# A helical minibinder against an Amylibacter cytidylyltransferase

The starting design was a 67-residue minibinder that laid its first two helices against 2-C-methyl-D-erythritol 4-phosphate cytidylyltransferase from Amylibacter. All structures and binding effects here were computed, not measured.

Target sequence: MTIAALIVAAGRGTRAGGETPKQYRALGNKTVIYHTIMNLLAHDDISKIRVAIHADDVALFHDATRNIDDARLVGHIIGGASRSETVRLGLESISAEYVLIHDGARPLLPIETLTRVIDQVQITGAAFCALPITDAIWAVDDGQATTAQPRDTFWRAQTPQAFETAKILAAHRATDTPADDDVAIARRAGMDVDVVLGSERNIKITHAGDFALAEKLLRE

Starting design: MSRRAARRARKRVFYEVQRLLIRRVRAEARREGLSSYETYRRLYAYYRAARRMSLDELERLLALLER

Computed backbone of the complex, before any changes:
């Protein structure tokens, strides 16, 4: 059985502030994307890593990865106009039986979390990591609370999100509307997707403040 | 058997044990009305324990689960 990873890093990351896309900004003495790649390379069952990047970021990507000496890193593809198109193009570049789809801005993925996702996808065919919601959930409209939500059945999704490659590619090709993640695409296609426990360490760098937290977590 | 072949055999038995345990725990969760947290905690306890088992232990557990 073969497992590939697709890193989604085609976004420009302006919400994190600054001129450099967030995945190429410093984290410790390397870039965010360097750590993301290295954490996936730590798992022996991953046979290939493909990275989807923005067309304007080729030089940044090469600078970030030139010192990674692992043949499983097979380089980049250019992403599309949307996250969904980027994922589809990345999936079309992969021939492995299973694929892990992972955010380039999640540079602190623990090996145990990765292992849970890799195990689960091979057990049941589709899996993602997530964390239970512990705060009350409220719908809000015009700045006012409207409807309490039953938090017991809600989980915060993370990546990796893993699937049989042929099935998730077919699901992406069949969809005509954007989705927030690949689990949503799989569910539209009728795939059962199993949850495994994520990690509080597996943060996505979304805002400028997240770099300070990421630096603290890196040192632990 | 080589060390690499033994690791592959163990992994195959581990995945089959997990498939059977997942079915049992989900059936229990439905009967008992477990929350999603309680259901996952039970699944994770079995996963964590099984990851520590030898091939011989996993094969014995598989035989019990198939009974």
């Amino acid at each position: 059985m073969t497992i590939a990873a697709l890193i989604v890093a085609a976004g420009r990351g302006t919400r994190a502030g600054g001129e450099t896309p967030k995945q190429y900004r410093a984290l410790g003495n390397k870039t965010v994307i360097y750590h993301t790649i290295m954490n996936l390379l730590a798992h022996d069952d991953i046979s290939k890593i493909r990275v989807a990047i923005h067309a304007d970021d080729v030089a940044l990507f090469h600078d970030a990865t030139r010192n990674i000496d692992d043949a499983r890193l097979v380089g980049h593809i250019i992403g599309g106009a949307s996250r969904s198109e980027t994922v589809r193009l990345g999936l079309e570049s992969i021939s492995a039986e299973y694929v892990l789809i992972h955010d380039g801005a999640r540079p602190l993925l623990p090996i145990e979390t990765l292992t849970r996702v890799i195990d689960q996808v091979q057990i049941t065919g589709a899996a993602f990591c997530a964390l239970p919601i512990t705060d009350a959930i409220w719908a809000v409209d015009d700045g006012q609370a409207t409807t309490a939500q039953p938090r017991d059945t809600f989980w915060r999704a993370q990546t990796p999100q893993a699937f049989e490659t042929a099935k998730i590619l077919a699901a992406h090709r069949a969809t005509d509307t954007p989705a927030d993640d690949d689990v949503a695409i799989a569910r539209r296609a009728g795939m059962d997707v199993d949850v495994v426990l994520g990690s509080e360490r597996n943060i996505k760098i979304t805002h400028a403040g997240d770099f300070a937290l990421a630096e603290k977590l890196l040192r632990e | 058997m080589s060390r690499r072949a033994a690791r592959r055999a163990r992994k195959r038995v581990f995945y089959e044990v997990q498939r059977l345990l997942i079915r049992r725990v989900r059936a229990e969760a439905r009967r008992e009305g477990l929350s999603s947290y309680e259901t996952y905690r039970r699944l994770y306890a079995y996963y964590r324990a099984a990851r520590r088992m030898s091939l011989d232990e996993l094969e014995r557990l598989l035989a019990l689960l198939e009974r």

On binder helix 1, Y15 and Q18 rested against the target helix carrying D119, Q122 and I123, while K11 and R26 formed salt bridges to target D45 and D194, respectively. Binder helix 2 met that same target helix through Y44, Y47 and R51. Its S36, Y37 and Y40 reached a patch of target strands and loop around P132, D152, W155 and L197.

## Along the target helix

The first candidate carried F14S, on binder helix 1, which sharply lowered predicted affinity. F14 had only grazed target D119, yet with serine the binder could no longer be placed reliably. So slight a contact did not explain the loss, and the starting sequence remained the working design.

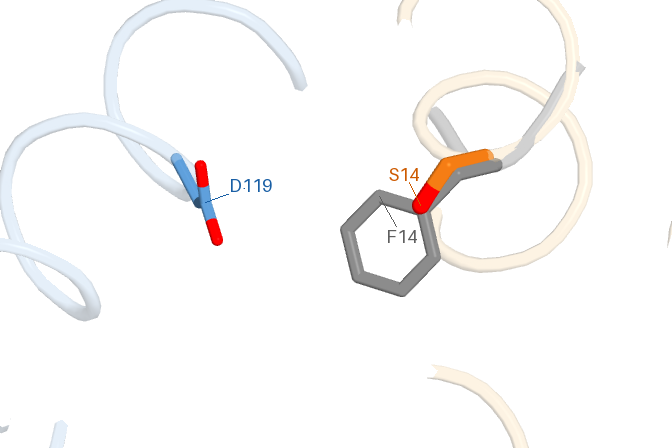
F14S overlaid on the earlier pose near target D119, with the old side chain gray, the new one orange and target residues blue. These views use one predicted model apiece and draw its polar contacts as dashes; a bond that most other predictions lack is treated as absent in the text.

Set against the working design, the candidate combining F14A and Y47F was predicted to bind far less well. Alanine removed the ring beside target D119, and phenylalanine removed the hydroxyl through which binder Y47 had hydrogen-bonded to that aspartate. No dependable complex emerged, and the effects of the two edits could not be separated.

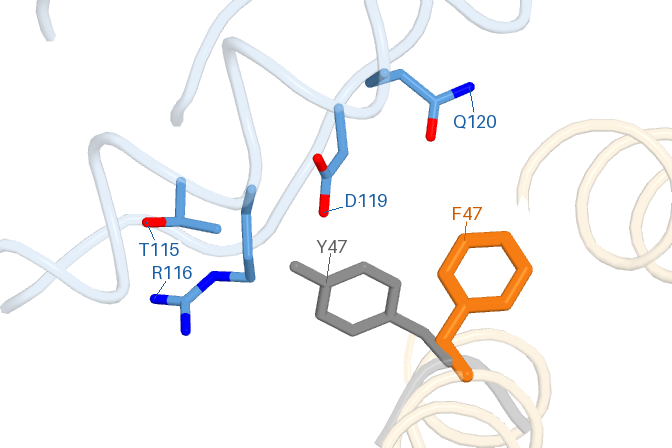
Y47F superimposed on the earlier pose, with target T115, R116, D119 and Q120.

The verdict on F14M was greatly reduced predicted binding. Methionine kept a sizeable hydrophobic group near target D119, but the binder's placement was again uncertain. Every replacement here had removed the aromatic ring, so it may have supported the binder's own structure.

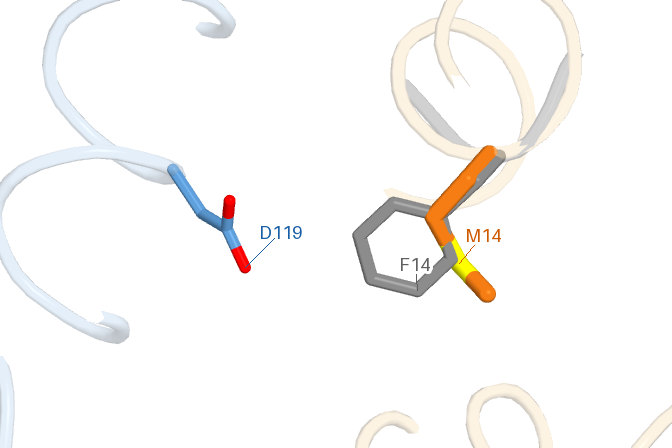
F14M laid onto the earlier pose beside target D119.

The Y47I candidate, edited on helix 2, was modelled as a much weaker binder than the working design. Tyrosine had lain against target R116 and D119 and hydrogen-bonded to the latter. Isoleucine, short and nonpolar, probably could not reproduce that arrangement, and no convincing pose was found.

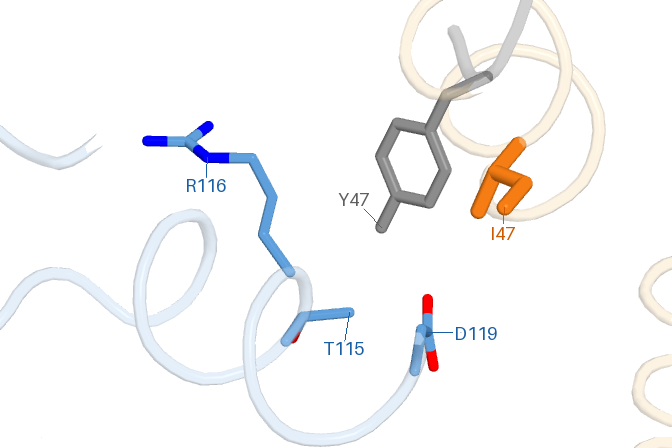
Y47I with target T115, R116 and D119.

A turn further along helix 2, R51Q lowered predicted affinity. Arginine had formed a salt bridge with target D119, whereas the glutamine variant had no well-defined position on the target. A neutral, shorter side chain was presumably a poorer partner for the carboxylate.

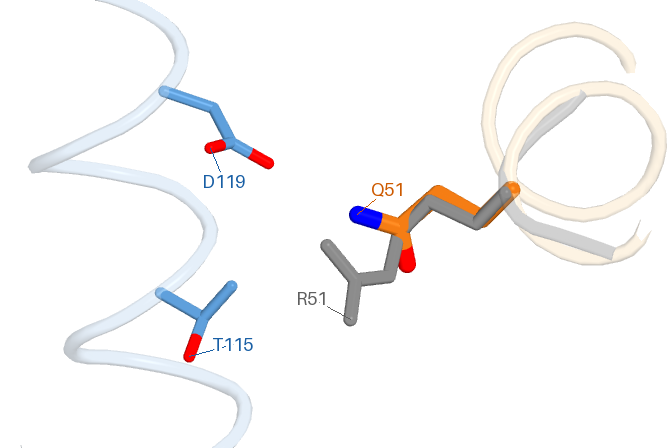
R51Q overlaid on the earlier pose, with target T115 and D119.

With Y44D and R51K together, computed binding was far inferior to the working design's. Binder Y44 had leaned on target R116, and aspartate offered a complementary charge but gave up the ring's broad surface. Lysine kept the positive charge facing target D119 but lacked arginine's reach and geometry. The complex became uncertain, and either edit could have been responsible.

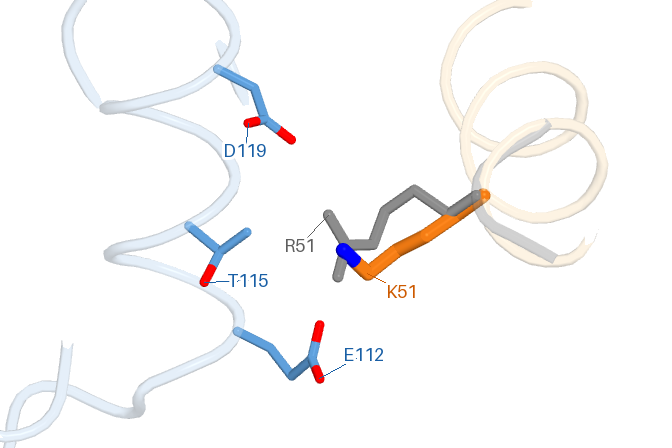
R51K superimposed on the earlier pose, with target E112, T115 and D119.

For Q18L, back on helix 1, the verdict was a large drop in predicted binding. Glutamine had sat against target I123, for which leucine would seem a natural partner, yet the variant found no reliable pose. The polar amide may have suited a partly exposed position, although the contacts did not establish this.

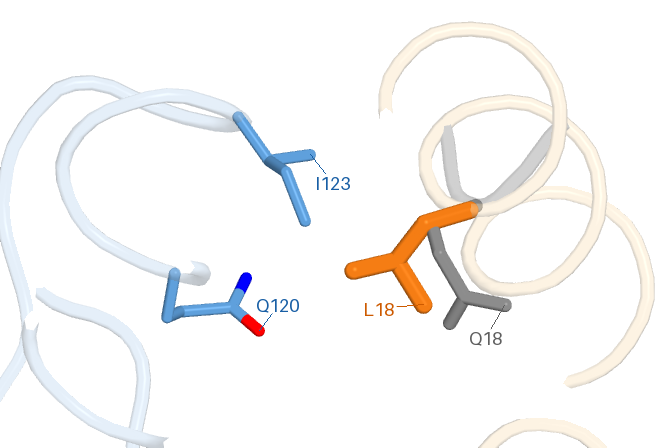
Q18L laid onto the earlier pose, with target Q120 and I123.

The Y15F candidate was predicted to be a stronger binder than the working design. Phenylalanine preserved the ring's packing against target D119, Q122 and I123 while giving up the hydrogen bond to Q122. That bond perhaps had not repaid the cost of stripping water from the hydroxyl. Y15F was carried forward into the working design.

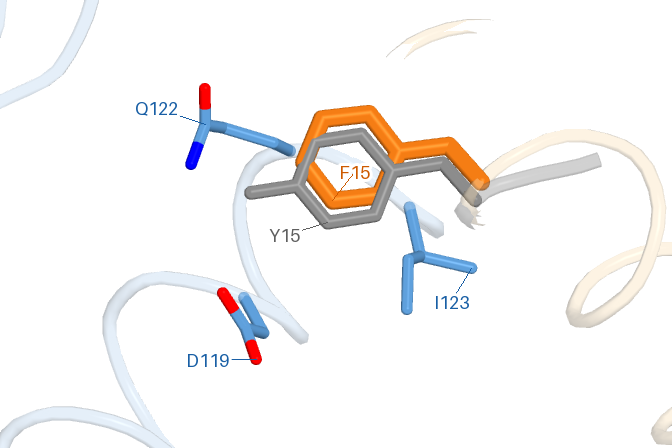
Y15F with target D119, Q122 and I123.

## The target's D152 loop and I123

Making R26H and S36G together lowered predicted affinity. On helix 1, histidine lost arginine's salt bridge to target D194. On helix 2, glycine lost serine's hydrogen bonds to target W155 and the D152 backbone. Neither new residue kept a persistent contact, so either loss, or glycine's added flexibility, might have accounted for the decline.

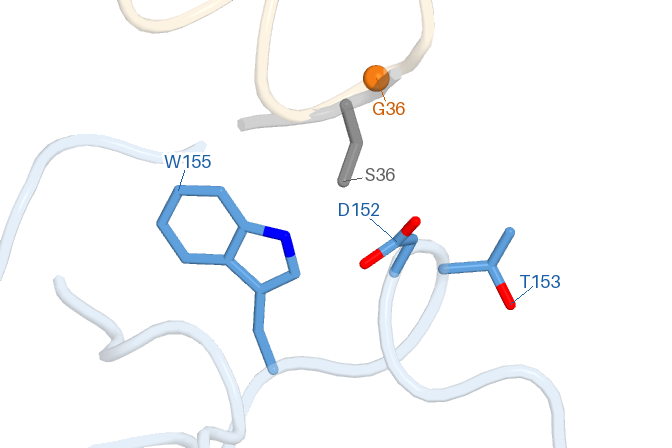
S36G with target D152, T153 and W155.

Compared with the working design, the Q18W candidate had far inferior modelled binding. A bulky indole replaced the glutamine lying against target I123, and the binder's position became unclear. Size alone was an unlikely explanation, since leucine had also fared badly, and both results fitted a preference for a flexible, polar side chain.

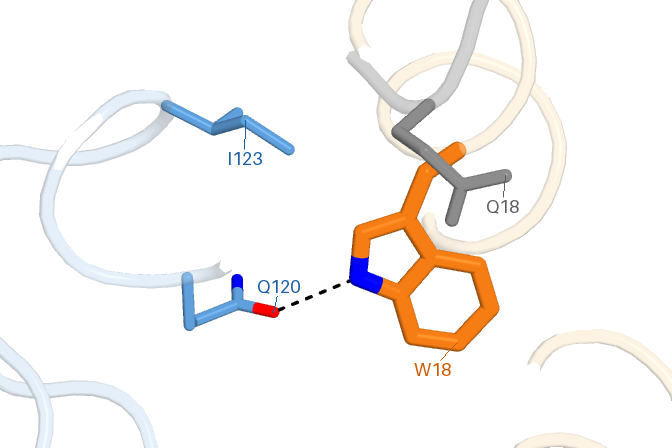
Q18W with target Q120 and I123.

The verdict on S36L was much weaker predicted binding. Leucine had no hydroxyl to offer target W155 or the D152 backbone, and it may have crowded the loop. No trustworthy pose remained. Made alone, this edit pointed more directly to a need for a small hydrogen-bonding residue here.

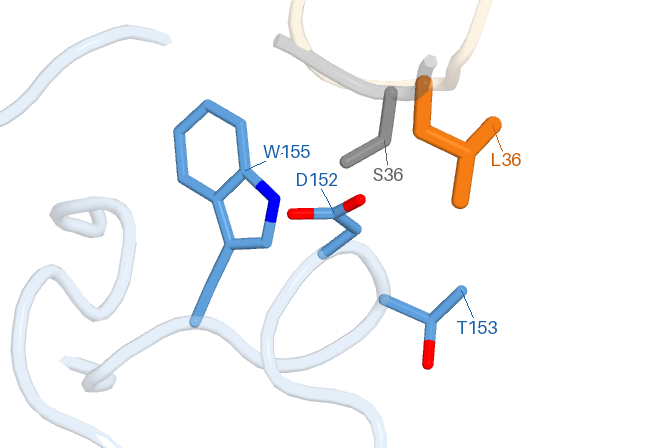
S36L with target D152, T153 and W155.

## Binder helix 3 and the face of helix 2

The E66A candidate, edited on helix 3, was computed to be a far weaker binder than the working design. Glutamate had made no lasting contact with the target, yet the alanine variant could not be positioned with confidence. The interface offered no explanation, though removing an acid from so arginine-rich a binder might have disturbed its internal charge balance.

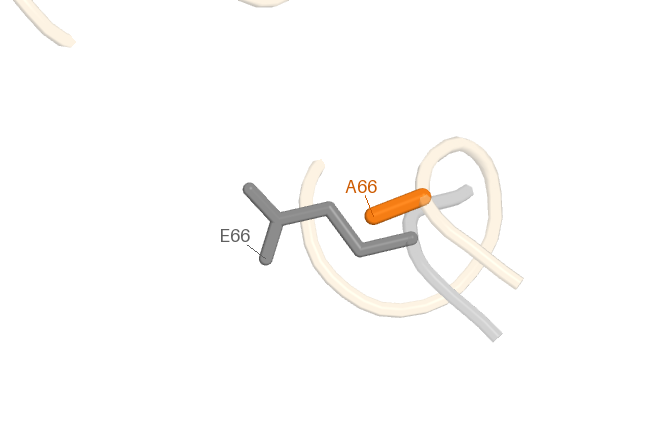
E66A overlaid on the earlier pose, with no target residue near enough to draw.

On helix 2, Y47L cut predicted affinity severely. Tyrosine's packing against target R116 and D119 and its hydrogen bond to D119 gave way to an ill-defined complex. Leucine suits helices better than isoleucine, so their shared outcome suggested that the missing ring or hydroxyl mattered more than helix propensity.

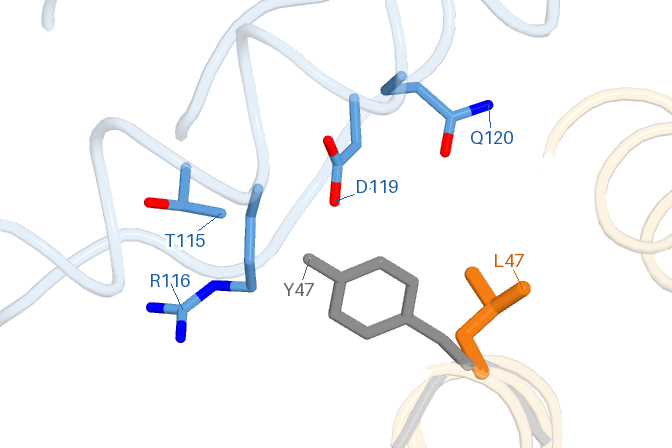
Y47L superimposed on the earlier pose, with target T115, R116, D119 and Q120.

## The strands around target W155

Against the working design, the Y40M candidate showed far superior predicted binding. On helix 2, tyrosine had covered target W155, V196 and L197 and hydrogen-bonded to the L197 backbone. Methionine surrendered that bond, kept the packing and also reached target V195.

Elsewhere, binder S36 gained a hydrogen bond from its backbone to target D152 and settled against W155, while binder Y44 gained a hydrogen bond to target R116. Binder R19 lost its bond to the target Q122 backbone. The slimmer, flexible methionine plausibly fitted the hydrophobic patch better and let helix 2 seat more closely. Y40M joined Y15F in the working design.

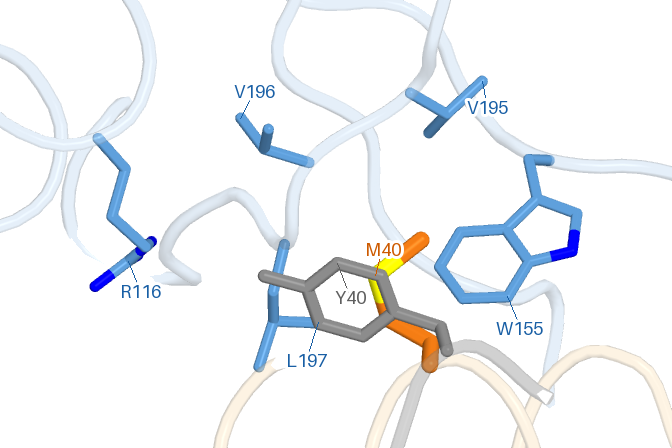
Y40M with target R116, W155, V195, V196 and L197.

The verdict on Y37V with Y46V, both on helix 2, was improved predicted binding. In the working design, binder Y37 had touched target P132 and W155, and the smaller valine kept only the nonpolar contact with P132. Position 46 made no sustained target contact before or after. The contacts did not explain the gain, and neither edit could be credited alone. Both were kept.

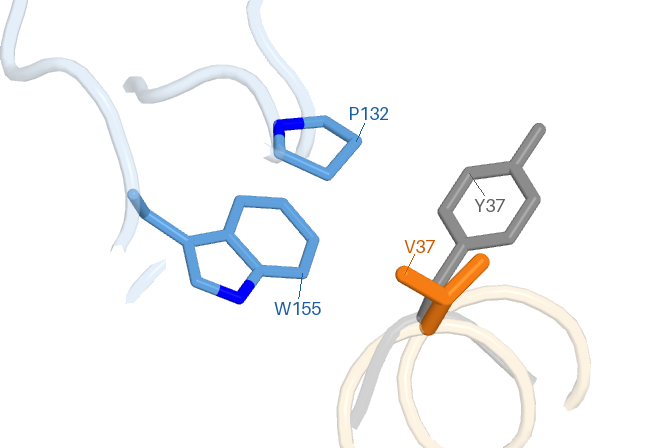
Y37V with target P132 and W155.

## The whole interface

The best design overall carried Y15F, Y37V, Y40M and Y46V. It had a confidently modelled interface and was predicted to bind far better than the start.

Final design: MSRRAARRARKRVFFEVQRLLIRRVRAEARREGLSSVETMRRLYAVYRAARRMSLDELERLLALLER

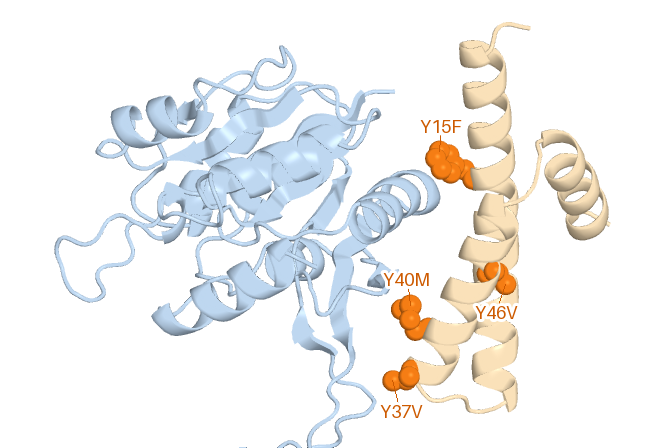
The final complex, with the target pale blue, the binder pale orange and side chains that differ from the start as orange spheres.

Along the target helix, the predictions favored phenylalanine at binder position 15, glutamine at 18 against target I123, and tyrosine at 47 and arginine at 51 as polar partners for target D119. At the strands and loop, they favored a small hydrogen-bonding serine at binder position 36 and a flexible, hydrophobic methionine at 40. Valines at 37 and 46 were supported only as a pair. Binder K11 and R26 kept their salt bridges and Y44 its contact with target R116, but none was tested alone.

The predictions argued against hydrophobic replacements at binder position 18, leucine at 36, aliphatic residues at 47 and loss of the charge at 51. They also favored keeping binder F14 and E66, despite those residues having little or no contact with the target.